A lone tryptophan sits among the aliphatic and charged side chains of a mostly helical site on our target, transcription factor Pcc1 from Methanotrichaceae. The binder is a nanobody, numbered sequentially along its chain. All structures and binding outcomes here are computed predictions, and none comes from an assay.

Target sequence: MRGSAEIAFEVEDPEAVAAALAPEAEDQIQRSHVRIEAVEGAVLLKVESEDLVSLRAALNTWIRLVDIAIKMVKV

Starting nanobody: EVQLVESGGGLVQTGDSLRLSCAASGSTFSRYLVAWFRQAPGKQRELVARVVGDVDIKYADFAKVRFTISRDTAKQTVYLQMSSLRPEDTAVYYCAVFGRFGLYWGQGTQVTVSS

Modelled complex:
Amino acid sequence: MRGSAEIAFEVEDPEAVAAALAPEAEDQIQRSHVRIEAVEGAVLLKVESEDLVSLRAALNTWIRLVDIAIKMVKV
Amino acid sequence: EVQLVESGGGLVQTGDSLRLSCAASGSTFSRYLVAWFRQAPGKQRELVARVVGDVDIKYADFAKVRFTISRDTAKQTVYLQMSSLRPEDTAVYYCAVFGRFGLYWGQGTQVTVSS
Repeated sequence: MRGSAEIAFEVEDPEAVAAALAPEAEDQIQRSHVRIEAVEGAVLLKVESEDLVSLRAALNTWIRLVDIAIKMVKV
Repeated sequence: EVQLVESGGGLVQTGDSLRLSCAASGSTFSRYLVAWFRQAPGKQRELVARVVGDVDIKYADFAKVRFTISRDTAKQTVYLQMSSLRPEDTAVYYCAVFGRFGLYWGQGTQVTVSS
């Protein structure tokens, strides 16, 4: 059963946050499709997975990565 | 399984320069977010500098003039050039790399600056 999620993170510098995350999105080793998109005022995390277990795993991983990227960019 | 090895630390005099290196080993190395941190005795670890991509660099206030972060993507190595060193720069310096499992940390290299 397929699943998807989209989460918006309101940030001051979306382009820098997206740039920090881009290489990790390219090196995915999970059974999920992850996209990072910078929009005005926010970064969007978009995840599509073939099952709910993979979706949960991807969300857990990527929410943590986004949080770290936001903190590192603010320096 | 990324392993980071810092080198280049040592004992130097006030006013000296040092170049720290951080070499990555293992199967994966993020090329887009790399940072240097330092930790003085009894203090919390603090950011020194970080780079996102090739050009988005930020420094802590104490480092803006005297320190330069750079990277050599071909060698998977990150550098911190430190000049005009002061006793307050004495600390263990750590490199960190952002990867798919969060931040990866090196073991640290000691920098000691004497009067």

Each variant makes one swap in the parent sequence, meaning the best binder so far.

We begin with Phe101Asp in CDR3. The starting design has no reliable placement on the target, so the phenylalanine has no assignable partners. With this swap included, the binder is expected to track the parent sequence closely. Its placement stays uncertain.

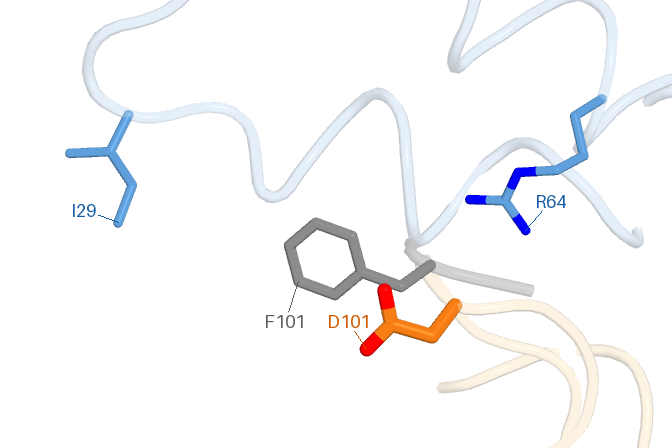
Phe101Asp near target Ile29 and Arg64, with the old side chain gray, the new one orange and target residues blue. The close-ups each come from a single predicted structure, whose polar contacts are dashed; the text follows the consensus of the predictions, so the two can differ.

Gly99Glu gives an acidic side chain to a CDR3 glycine whose contacts are also unknown. The prediction is that binding goes down. The loop may need glycine's flexibility, but no trustworthy pose supports that guess.

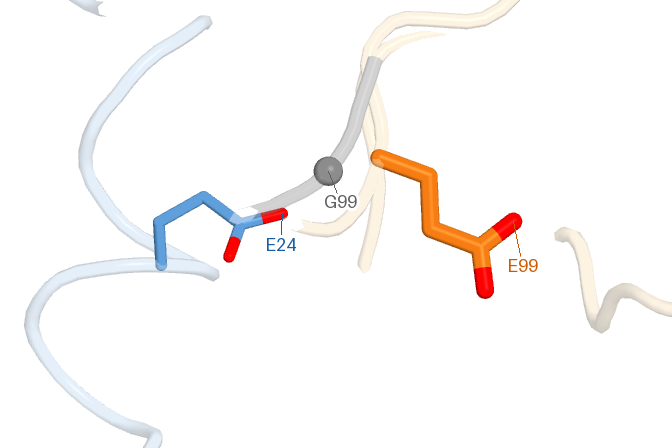
Gly99Glu near target Glu24.

Arg50Pro replaces a CDR2 arginine, again without defined partners. Introduced into the binder, it lowers predicted affinity. The complex remains unresolved, so contacts cannot explain the loss.

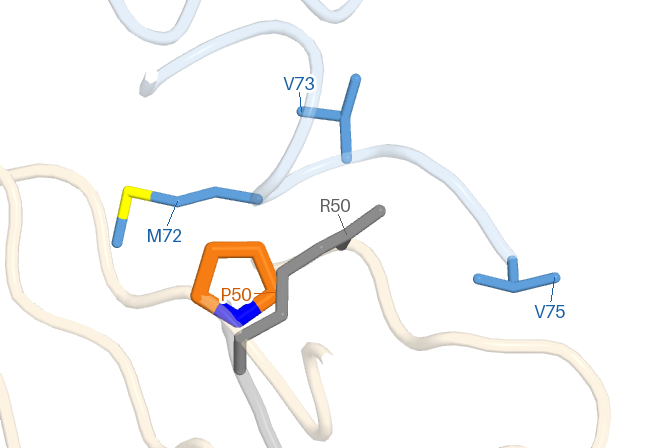
Arg50Pro near target Met72, Val73 and Val75.

Leu33Val shortens a CDR1 side chain with no established contacts. This variant underperforms the parent sequence in modelled binding and finds no settled pose.

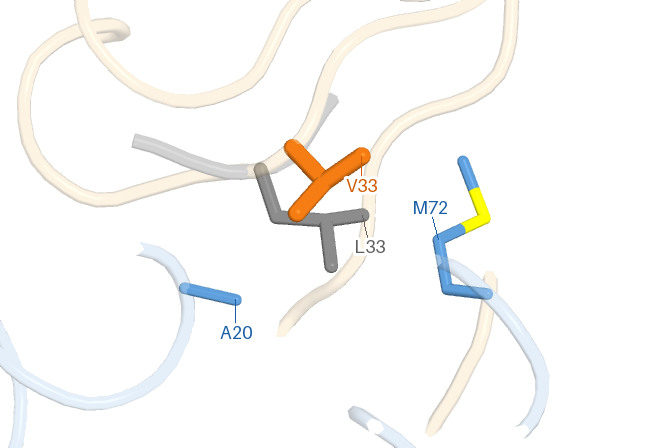
Leu33Val near target Ala20 and Met72.

Tyr32His changes the neighboring CDR1 residue, likewise unplaced. The swap is predicted to strengthen binding greatly and is carried forward. A defined pose emerges, with binder His32 resting on target Pro23 and hydrogen bonding to target Glu24. The smaller ring probably sets a polar group at a distance that suits the carboxylate.

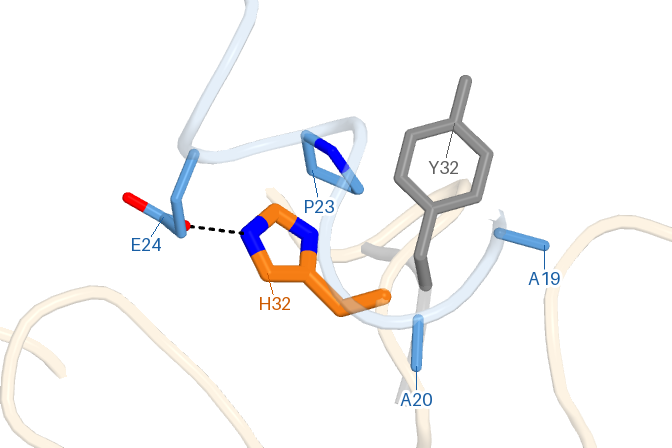
Tyr32His near target Ala19, Ala20, Pro23 and Glu24.

Leu33Ile alters a leucine that now lies against target Ala20 and Met72. It is a large loss for predicted binding, and the pose becomes uncertain again. Isoleucine and valine both branch next to the backbone, which suggests that this position needs leucine's shape as well as its hydrophobicity.

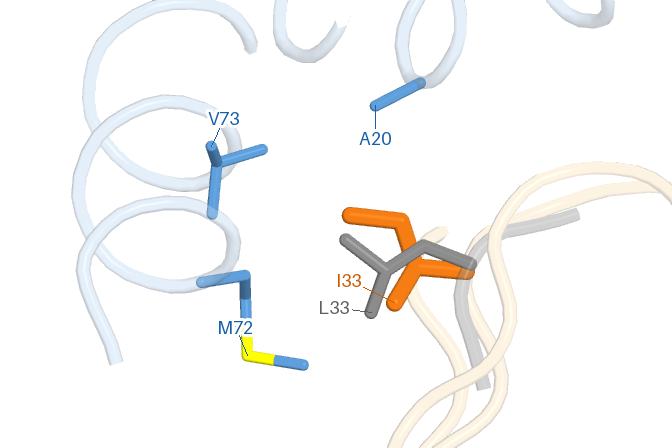
Leu33Ile near target Ala20, Met72 and Val73.

Arg31Ile replaces a CDR1 arginine that leans on target Pro23. With it included, the binder is expected to fall far behind the parent sequence. Isoleucine makes no lasting contact, and binder His32 loses its hydrogen bond to target Glu24. The long arginine may help hold the loop in register.

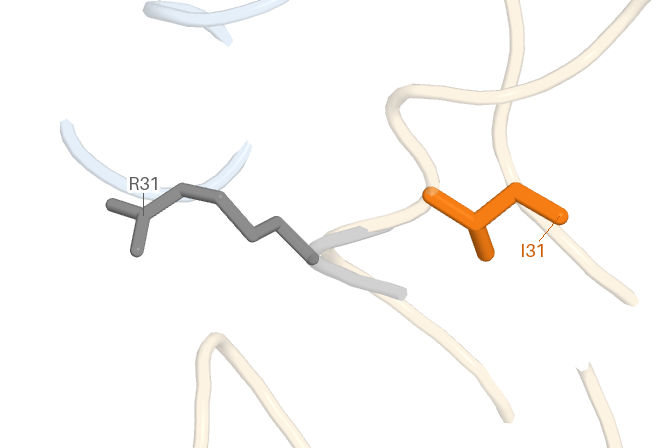
Arg31Ile, with the old binder overlaid on the new pose and no target residue close enough to draw.

Phe98Tyr adds a hydroxyl to a CDR3 ring nestled among target Ala20, Leu21, Leu65, Ile68 and Ala69. Here predicted binding is down. Tyrosine keeps those contacts and adds a hydrogen bond to the backbone of target Leu65. That bond probably fails to repay the cost of fitting a polar group into a hydrophobic patch.

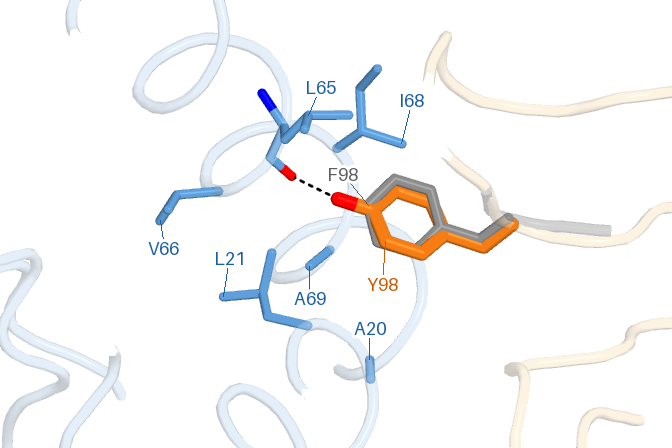
Phe98Tyr near target Ala20, Leu21, Leu65, Ile68 and Ala69.

Arg50Tyr removes an arginine that now hydrogen bonds to the backbone of target Met72 and Val73 and presses against the latter. Computed affinity is severely compromised. Tyrosine touches target Ala16 instead, and binder Val52 leaves target Ala20. Binder Asp56 moves away from the like charge of target Asp13, but this relief apparently cannot offset the lost anchoring.

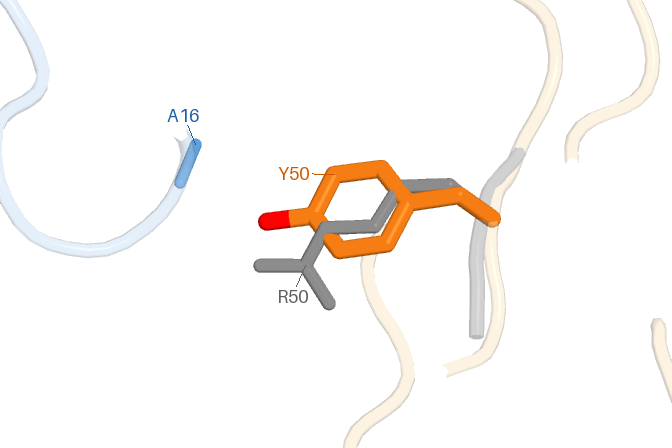
Arg50Tyr near target Ala16, with the old binder overlaid on the new pose.

Phe98Leu returns to the ring in the target's hydrophobic patch. This variant outperforms the parent sequence in predicted binding and is kept. Leucine touches only target Ile68 and Ala69, while binder Arg100 gains hydrogen bonds to the backbone of target Glu24 and Asp27. A smaller nonpolar residue may let CDR3 settle better, so judge a swap by its neighbors' contacts too.

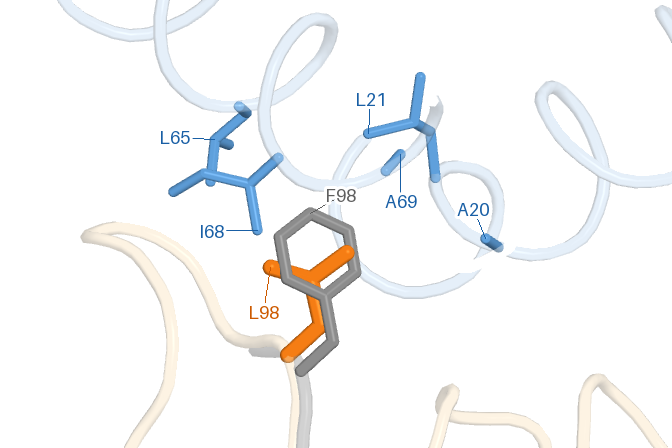
Phe98Leu near target Ala20, Leu21, Leu65, Ile68 and Ala69.

Arg100Glu reverses the charge of that CDR3 arginine, which makes a salt bridge with target Glu24 besides those backbone bonds. The swap is predicted to weaken binding. Those interactions give way to a hydrogen bond from the glutamate's backbone to target Glu24, and the two nearby acids probably repel.

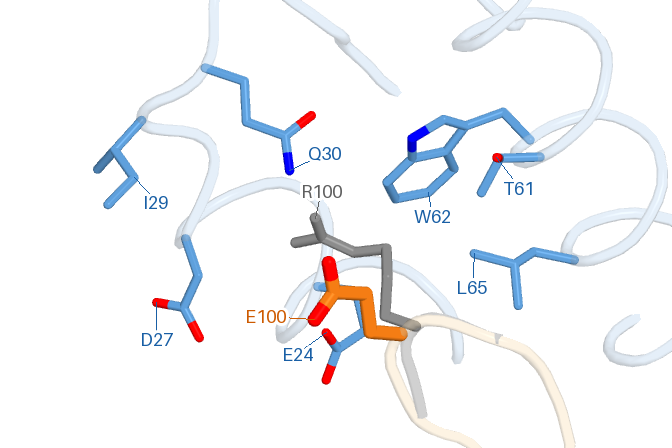
Arg100Glu near target Glu24, Asp27 and Trp62.

Arg50Glu reverses the charge facing the backbone of target Met72 and Val73. It is a large loss for modelled binding. Glutamate merely rests on target Met72, plausibly because it cannot donate hydrogen bonds to carbonyls. Binder Lys58 gains a salt bridge with target Asp13, but binder Arg100 loses its bridge with target Glu24, and binder Leu98 leaves target Ala69.

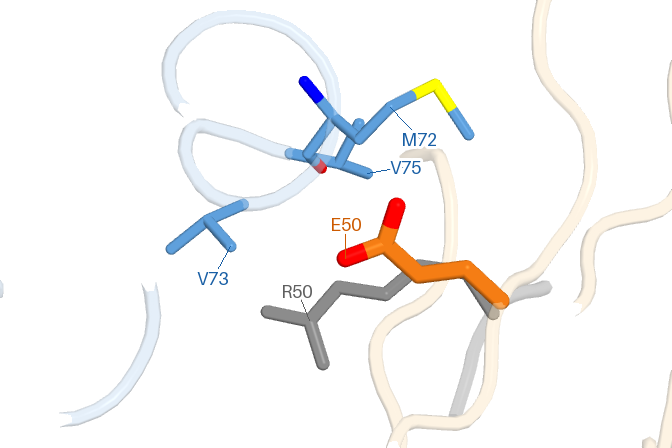
Arg50Glu near target Met72, Val73 and Val75.

Arg50His offers a ring to the same stretch of target backbone. With histidine there, the binder is expected to trail the parent sequence by a wide margin. It bonds to the backbone of target Met72 but loses target Val73, whose backbone binder Lys58 picks up. Together, the swaps here suggest a need for arginine's reach and hydrogen bond donors.

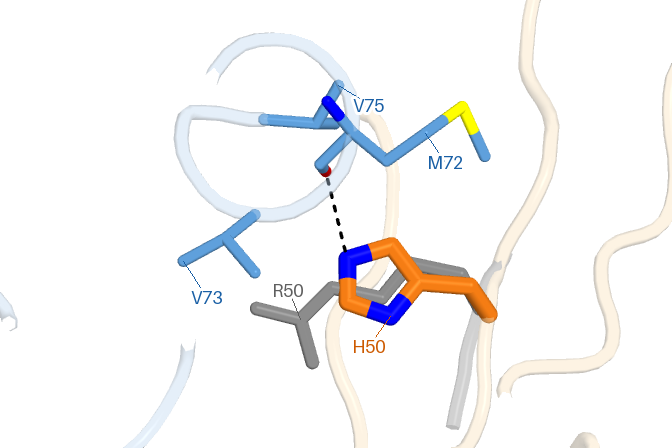
Arg50His near target Met72, Val73 and Val75.

Tyr59Leu changes a CDR2 residue that only grazes target Val75. Predicted binding is up, and the swap joins the parent sequence. Leucine is just as peripheral, but binder Leu47 now meets target Met72, and binder Lys58 lies against target Lys74 and bonds to its backbone. Binder Arg50 gives up its bond to target Met72. The benefit seems indirect, perhaps because removing the ring lets nearby residues close in.

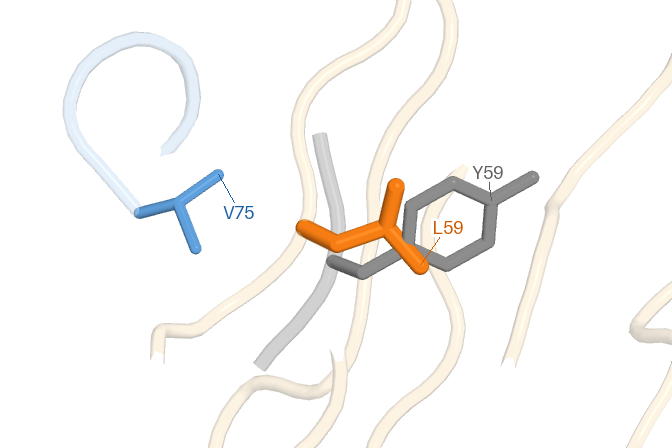
Tyr59Leu near target Val75.

Arg100Gly deletes the side chain that engages target Glu24 and Asp27. Introduced into the binder, it sharply reduces computed affinity. Glycine offers only a backbone hydrogen bond to target Glu24, and binder Lys58 loses its hold on target Lys74. A looser CDR3 may unsettle even distant parts of the interface.

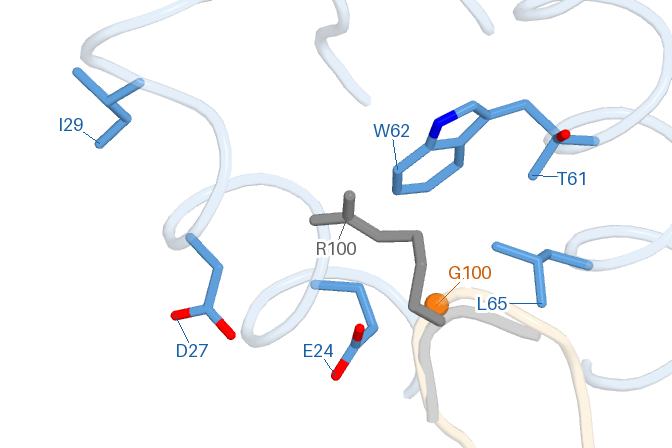
Arg100Gly near target Glu24, Asp27 and Trp62.

Leu59Val trims the leucine that brushes target Val75. This variant's predicted binding parallels that of the parent sequence, so leucine stays. Valine makes the same glancing contact, suggesting that either modest aliphatic side chain will do.

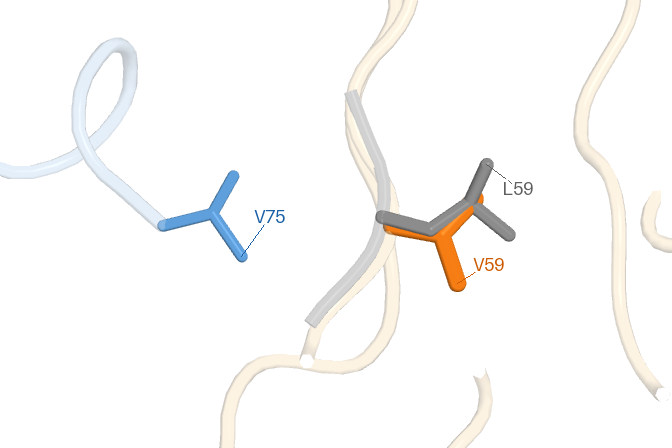
Leu59Val near target Val75.

Gly102Met enlarges a CDR3 glycine that skims target Arg64, Leu65 and Ile68. The swap is predicted to weaken binding. Methionine finds no stable partner, and although binder Phe101 gains contact with target Thr61, binder Arg100 loses its salt bridge and its bonds to the backbone of target Glu24 and Asp27. The added bulk probably reshapes the loop.

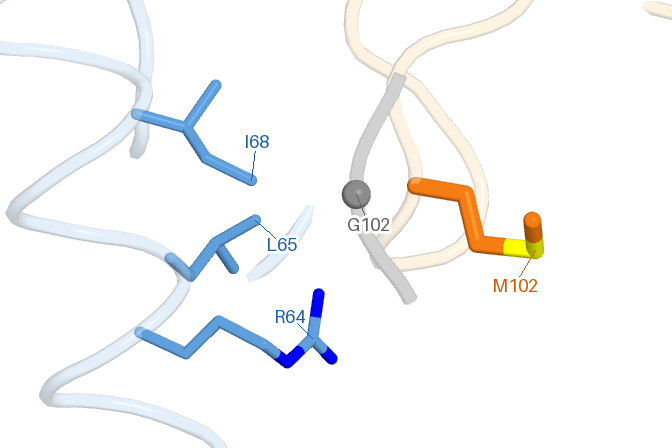
Gly102Met near target Arg64, Leu65 and Ile68.

Arg100Lys exchanges the arginine bonded to target Glu24 and Asp27 for another cation. It is neutral for predicted binding, and arginine stays. Lysine makes only light contact with target Glu24, Thr61 and Leu65, so the contacts do not explain the tie. Given the glutamate and glycine results, length and positive charge may matter more than any particular bond.

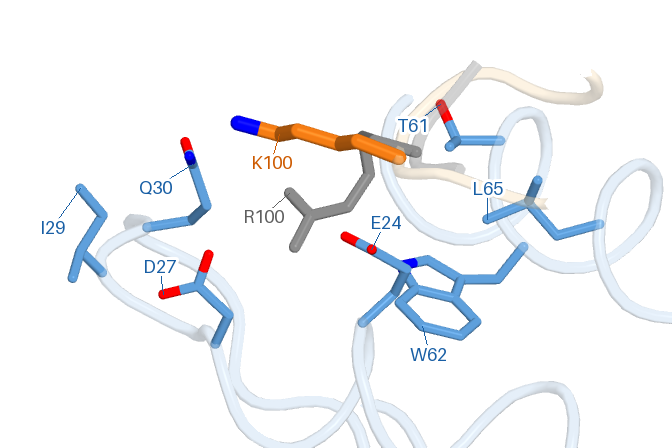
Arg100Lys near target Glu24, Asp27, Thr61 and Leu65.

The best design overall is Tyr32His/Tyr59Leu/Phe98Leu, with a confidently modelled interface and far better predicted binding than the start.

Final sequence: EVQLVESGGGLVQTGDSLRLSCAASGSTFSRHLVAWFRQAPGKQRELVARVVGDVDIKLADFAKVRFTISRDTAKQTVYLQMSSLRPEDTAVYYCAVLGRFGLYWGQGTQVTVSS

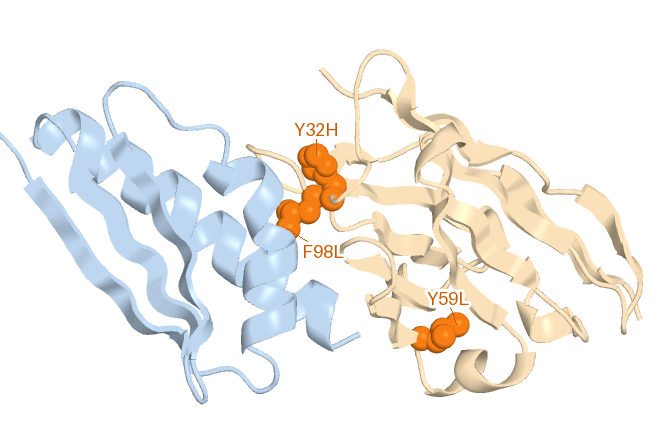
The final complex, with the target pale blue, the binder pale orange and the side chains of Tyr32His/Tyr59Leu/Phe98Leu as orange spheres.

What does this target want? In CDR1, the predictions favor His32 against target Pro23 and Glu24, supported by Arg31, which in the final model also pairs with target Glu26. They favor aliphatic cover for target Ala20, Ile68, Ala69 and Met72, supplied by binder Leu33 and Leu98. Binder Phe37, Leu47, Val52 and Leu103 add packing there, though no variant tests them.

At the target's C-terminus, the predictions favor binder Arg50 reaching the backbone alongside Lys58, with leucine or valine at position 59. Near target Glu24 they favor a long cation at binder position 100, with glycine retained at 102. They argue against replacing binder Arg50, and against isoleucine at 31, beta branching at 33, a hydroxyl on the ring at 98, glutamate at 99 or 100, and glycine at 100.